# Designing a minibinder against a YbjN domain protein

The target is a bacterial YbjN domain-containing protein.

Target sequence: MEASKKRFEELLGELELSWSSSDGEDGLALYNIVIDAENDLELTAVMYGSEPDEEGVDHEDEEFYVRLLAYVDELSVDTPLDQLSLLMKLNCELPNGAYCMNPVDNVIYATMNIPVSDLSVESLDWAMDFLLDCQSIFFYEYYGDEDGGGNGGAQA

Starting binder sequence: RRRLSAFDRLEILRGFVEALERLEDPSDDENRRRWRLLNIFIANDLRYFGDDPALRAAFRRLKEERSKARFQEFIDALEGNPEFARLR

Here is the predicted structure of the unmutated complex.
Amino acid sequence: MEASKKRFEELLGELELSWSSSDGEDGLALYNIVIDAENDLELTAVMYGSEPDEEGVDHEDEEFYVRLLAYVDELSVDTPLDQLSLLMKLNCELPNGAYCMNPVDNVIYATMNIPVSDLSVESLDWAMDFLLDCQSIFFYEYYGDEDGGGNGGAQA
Amino acid sequence: RRRLSAFDRLEILRGFVEALERLEDPSDDENRRRWRLLNIFIANDLRYFGDDPALRAAFRRLKEERSKARFQEFIDALEGNPEFARLR
């Protein structure tokens, strides 16, 4: 874990991004990444291991992953079916990543999971930019026609 | 943004702000959520429109005073930005 954290933090430094970290539950590493401090635009990241068991086994070749998350919305009180249907449609159209909902708090995120070994300055920058695009895509699609019919009625 | 023209984006923003004004209680959870979404969207657009001090200042004033007048000032500044005008 520590070598993977150092690699990830070095990449964030190369991108000239401010970040903070904290301990998550069960040994997860949590990051808050500042994209635009003046306008409160941030991403979160979770680092986790690939190993199925936690104790008693030496995992010298364990892979570590970074899950990037961008806040998208909260579950709609008024039109949850229209909202969730759009999310499912967009997921079919994405080249990578996914929209998802945390069922505990009903917060919707755009996410991407990347092995630390696959990260470079270029791939991390692309991944973060892609998730920020996911925020904009959903916002325009859902709030551009809140009756649920405008875009969804016409095949592209 | 690649799928939407400048006109479409402006119409969505105007409709979203009008909905915010109908929510008269600023402490309402829906008002707070919609403002958060508006902030995220505008912050994303500012990433694409380069170093435009007038646009940044207009957004700053909108965050300080959430009013229709300040929103219109932001829209006017956005329409004057060459990168935004190139969205077709």

All structures and effects described here are computed predictions, judged at the binding interface, and none is measured.

## The amino terminus and central helix

The binder is modified through R1->L, I12->E and N39->S, and its predicted affinity falls sharply. No reliable complex emerges. In the starting design, which remains the template, I12 rests against target Y140 and G144. A charge may be unwelcome there, but the changes are not tested separately.

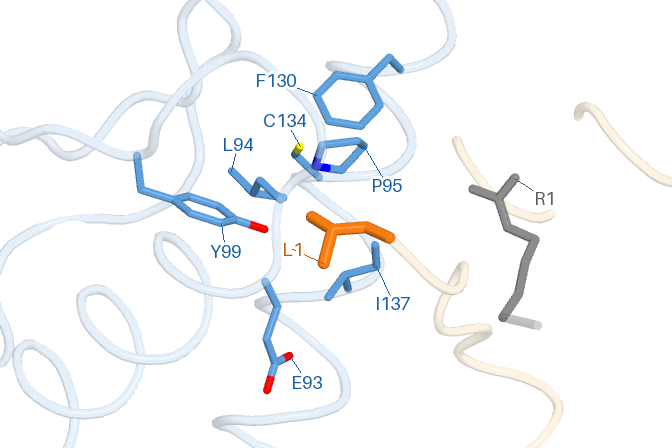
R1->L near target F130 and I137, with the mutant laid onto the earlier pose, the old side chain gray, the new one orange and target residues blue. These views use one predicted model apiece and draw its polar contacts as dashes; the discussion ignores those that don't recur across predictions.

Against the target, the R1->S, D8->E, L37->A mutant is predicted to perform better than the template. Binder S1 meets target F130, and the longer E8 reaches target Y140 as binder R9 and F41 leave it. A37 keeps leucine's contacts with target F139 and Y143 but withdraws from target D73, plausibly leaving room for binder R33 to settle there. All three changes enter the template, with the credit undivided.

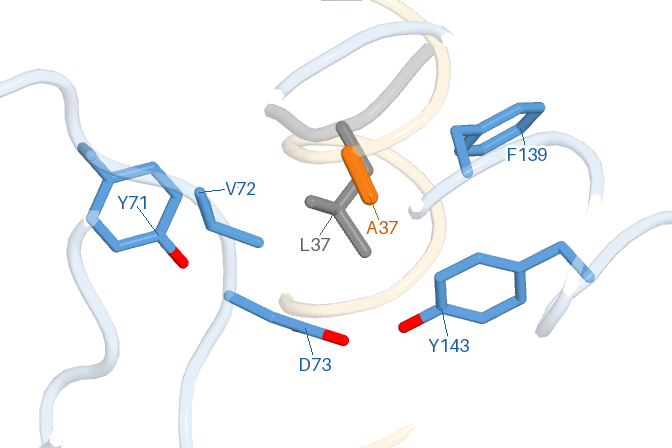
L37->A beside target D73, F139 and Y143.

In terms of predicted binding, R34->K with R47->T is neither a gain nor a loss. Binder K34 lies against target Y143 as arginine does. T47 gives up a salt bridge to target D129 and only grazes its neighbors, so that bridge appears dispensable here. The template is unchanged.

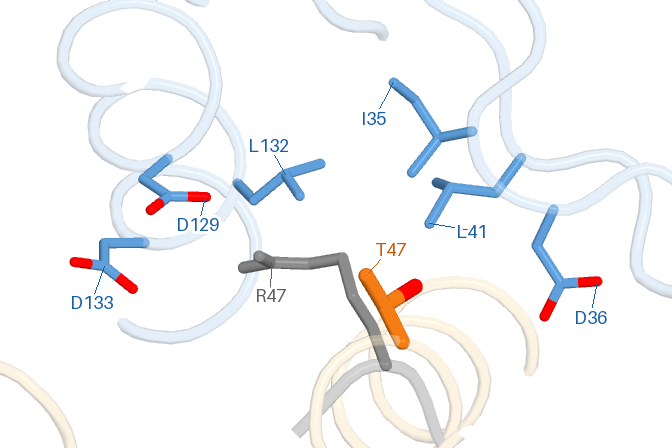
R47->T near target D129 and L132.

Should the binder carry I40->S, its affinity is expected to fall. Isoleucine spans target Y71 and Q135, whereas the small, polar serine reaches only Y71. This single change suggests that the site needs nonpolar bulk, and I40 stays.

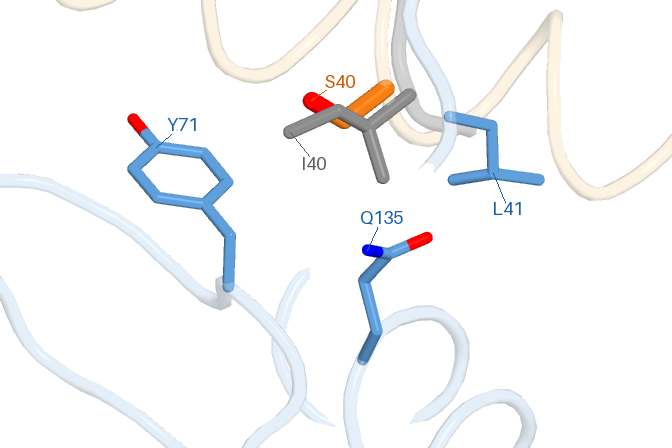
I40->S beside target Y71 and Q135.

With N44->Y, predicted affinity falls steeply. The binder's asparagine hydrogen-bonds to target Q135, while the tyrosine mutant cannot be placed with confidence. A large ring probably cannot fit where the compact amide sits, so N44 is retained.

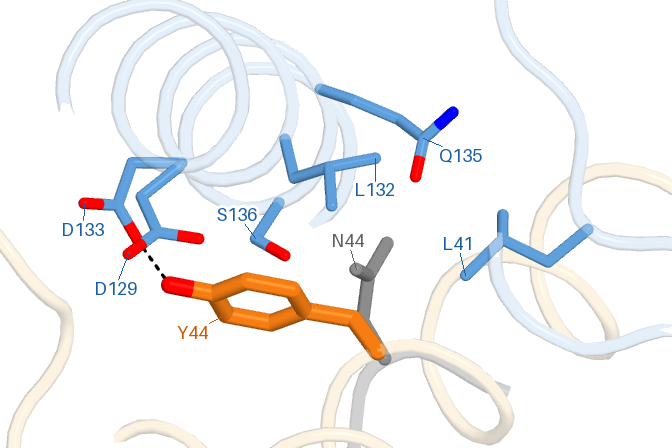
N44->Y among target L132, Q135 and S136.

## The first helix and the aromatic patch

The L23->M mutant is predicted to outperform the template. Neither side chain makes lasting contact with the target, but elsewhere binder L4 gains contact with target I137, and binder R9 hydrogen-bonds to target S136. The effect is presumably indirect, perhaps a small adjustment of the first helix. M23 joins the template.

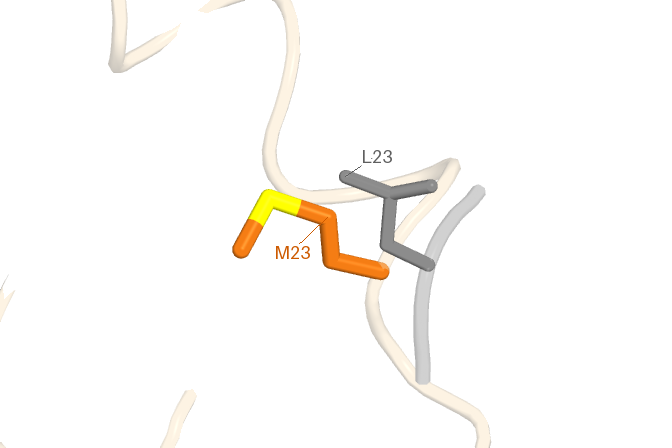
L23->M, with no target residue close enough to be drawn.

For modelled binding, E30->Q with F41->L is a large step backward. Binder Q30 trades glutamate's hydrogen bond to the backbone of target V77 for contact with target Y143. The leucine at binder position 41 still meets target S136 and F139 and adds Y140, but the binder shifts and its E8 and R9 lose their contacts. Either change could cause the shift, and neither is kept.

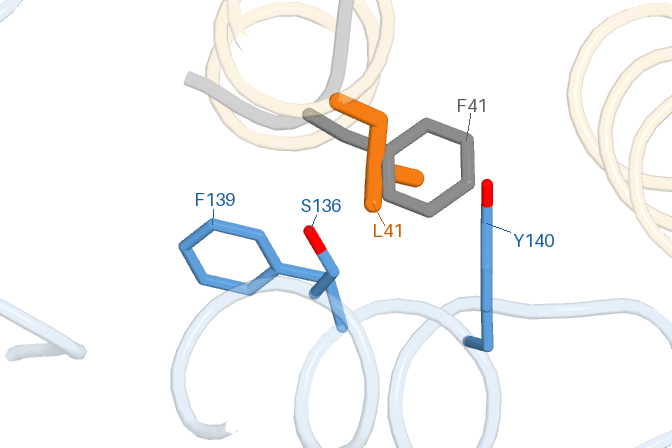
F41->L against target S136, F139 and Y140.

## The polar rim

Should the binder carry E30->D, Y48->F and K63->M, its predicted affinity drops greatly. No dependable pose is found, and the template stands. Aspartate may be too short to reach target V77, phenylalanine lacks the hydroxyl that bonds to target D133, and methionine cannot replace lysine's hydrogen bonds to target E38 and N39. Any of these could contribute.

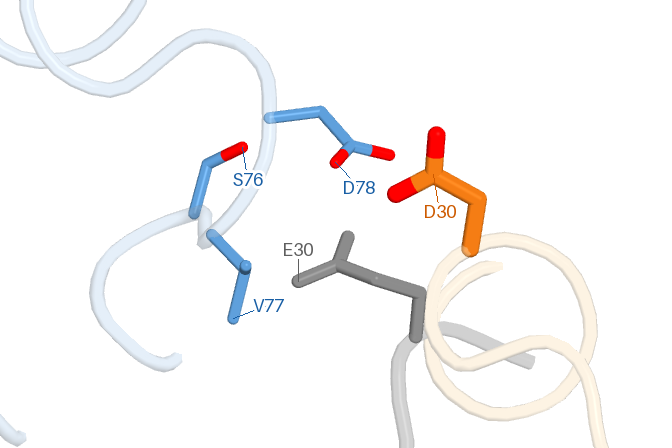
E30->D near target S76, V77 and D78.

The binder is next altered through L4->P, R33->N and L38->M, and its computed affinity falls far below the template's. The complex is too uncertain to show new contacts. In the retained template, R33 forms a salt bridge with target D73 and a hydrogen bond with target Y143, a span that short, neutral asparagine is unlikely to match. Yet binder L4 also touches target S136, I137 and Y140, and binder L38 touches target F139, so the cause is unresolved.

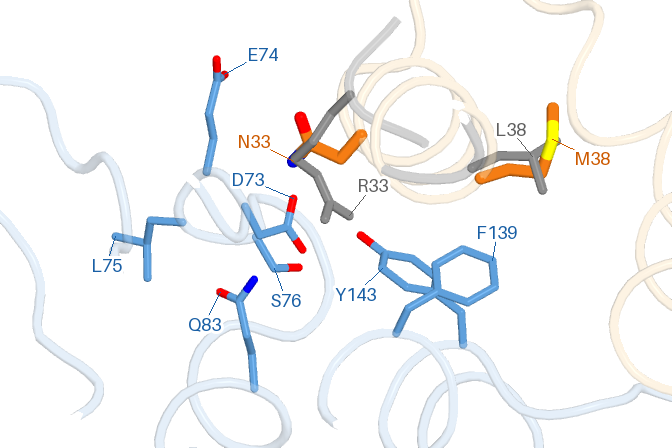
R33->N and L38->M near target D73, F139 and Y143.

The R3->Y, I40->T, R56->E mutant is predicted to perform far worse than the template. It has no trustworthy pose and is set aside. Binder R3 normally pairs with target D129 and D133, and binder R56 with target D36 and E38. Tyrosine removes one positive charge, and glutamate reverses the other, probably causing repulsion. Threonine, like serine earlier, also makes binder position 40 smaller and more polar.

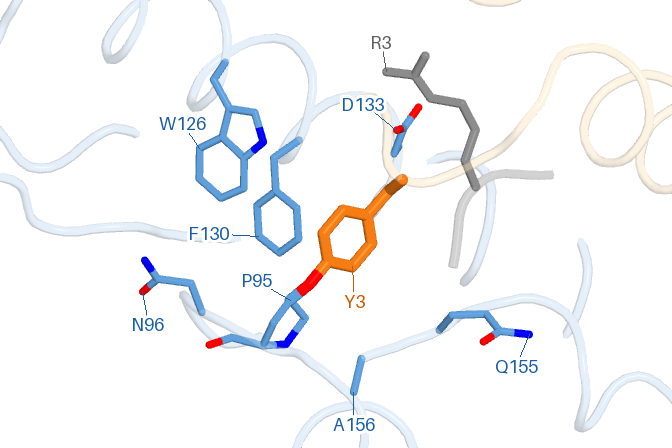
R3->Y near target F130 and D133.

## Aromatic contacts and flanking charges

In predicted binding, F16->I, E30->L and F59->N together are a major setback. Binder F16 lies against target F139 and Y143, while isoleucine only brushes that region. Binder N59 keeps little of phenylalanine's contact with target N39, and binder L30 leaves target V77 for Y143. The pose shifts, possibly because several anchors loosen at once, and the template is kept.

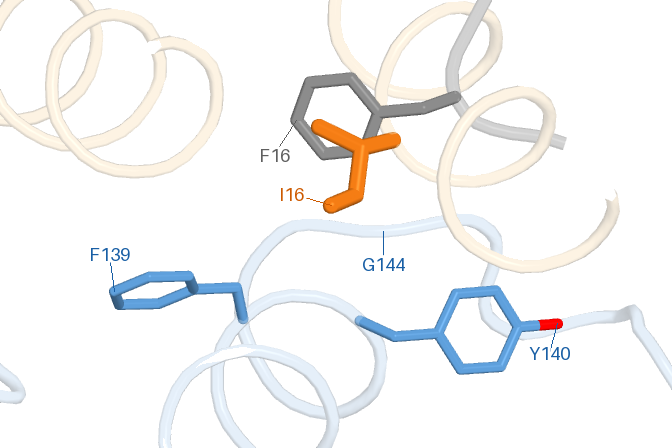
F16->I near target F139, Y140 and G144, with the old binder laid onto the new pose.

Should the binder carry R47->Q and R60->K, its affinity is expected to fall markedly. Binder Q47 exchanges the salt bridge to target D129 for a hydrogen bond to target D36, and binder K60 loses arginine's bridge to target E38. Since the earlier T47 mutant gives up the D129 bridge without net cost, that loss alone is an unlikely explanation. Both arginines stay.

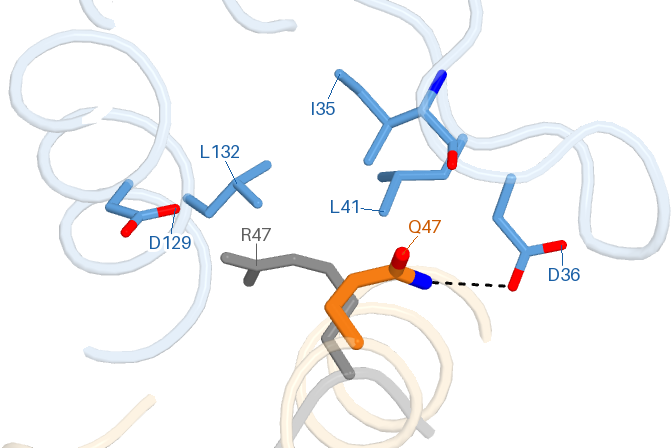
R47->Q among target D36, L41 and D129.

Through R32->Q and R34->F, the binder's predicted affinity falls. Its salt bridges to target E74 and E146, respectively, disappear, although F34 still touches target Y143. The pose moves, and binder L4 and E8 leave target Y140. Positive charge may help hold the binder along this acidic edge, and the template keeps both arginines.

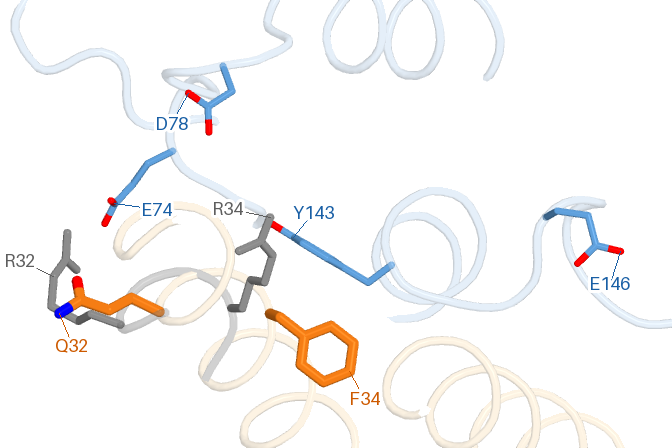
R34->F and R32->Q near target E74, Y143 and E146.

The G15->K, D45->T mutant is predicted to perform better than the template. Binder K15 adds a hydrogen bond to the backbone of target G144, while position 45 makes no stable target contact before or after. Both changes make the binder more positive, which may suit this acidic target, and lysine generally favors a helix more than glycine does. Both are adopted, although the bonds from binder R9 to target S136 and binder R34 to target E146 are lost.

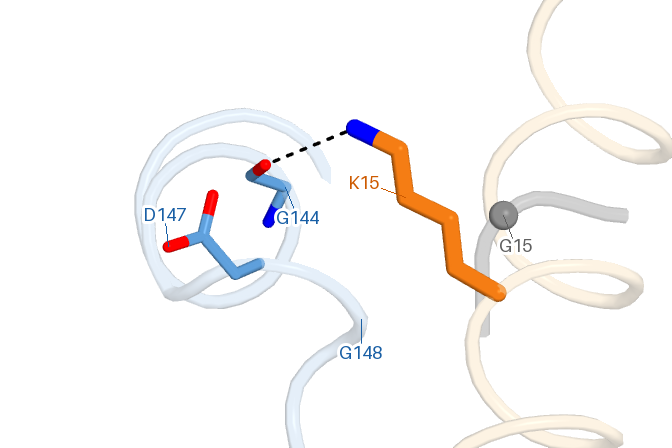
G15->K near target G144, D147 and G148.

For computed binding, E11->Q, R36->V and R60->K leave the mutant level with the template, which is retained. Binder Q11 preserves the hydrogen bond to target Y140. V36 keeps contact with target Y71 but loses the salt bridge to target E74, and K60 again loses target E38, while binder R34 regains target E146. K60 is tolerated here, so the earlier drop with Q47 may reflect glutamine itself or that particular pairing.

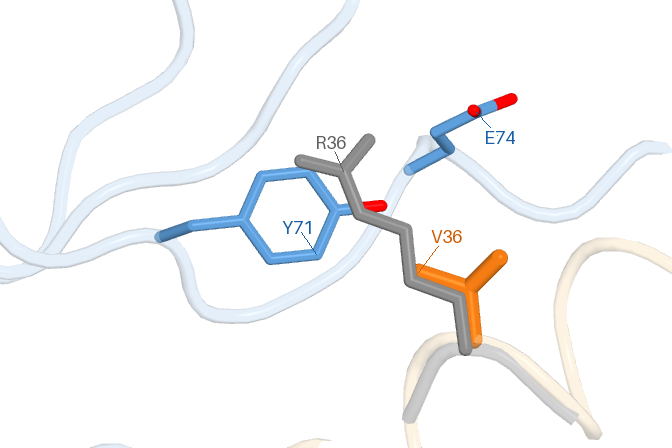
R36->V beside target Y71 and E74.

## What the target favors

The best design carries R1->S, D8->E, G15->K, L23->M, L37->A and D45->T. Its interface is modelled with confidence, and it is predicted to bind far better than the starting design.

Final binder sequence: SRRLSAFERLEILRKFVEALERMEDPSDDENRRRWRALNIFIANTLRYFGDDPALRAAFRRLKEERSKARFQEFIDALEGNPEFARLR

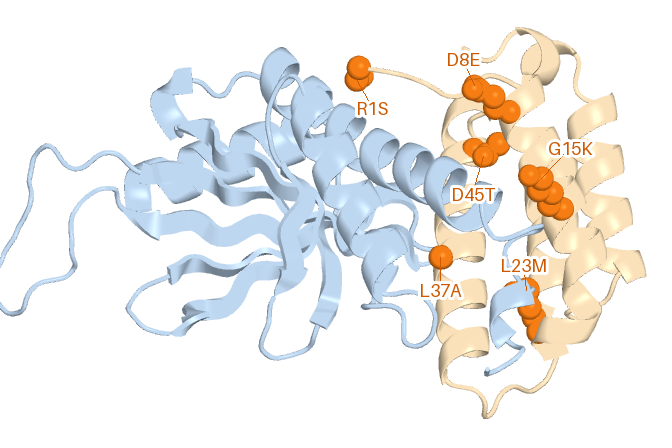
The final complex, with the target pale blue, the binder pale orange and side chains that differ from the start as orange spheres.

The predictions favor nonpolar cover for target F139, Y140 and Y143, supplied by binder I12, F16, L38 and F41, with a small alanine fitting at 37. The single changes give the clearest guidance: nonpolar bulk at binder position 40, a compact hydrogen-bonding residue at 44, and methionine over leucine at 23, away from the interface.

Around this core, the predictions favor positive side chains facing the target's acids, as at binder positions 3, 33, 34 and 56, and hydrogen-bonding groups at 15, 30, 48 and 63. These preferences are less certain because they rest on combined changes. Every mutant replacing binder E30 fares much worse, though none isolates it, while the salt bridges from binder positions 36, 47 and 60 can be lost in some settings.

The models argue against a small polar residue at binder position 40 and a large ring at 44. More tentatively, they disfavor acids at 12 or 56, smaller replacements for the interface phenylalanines, and removing several polar anchors at once.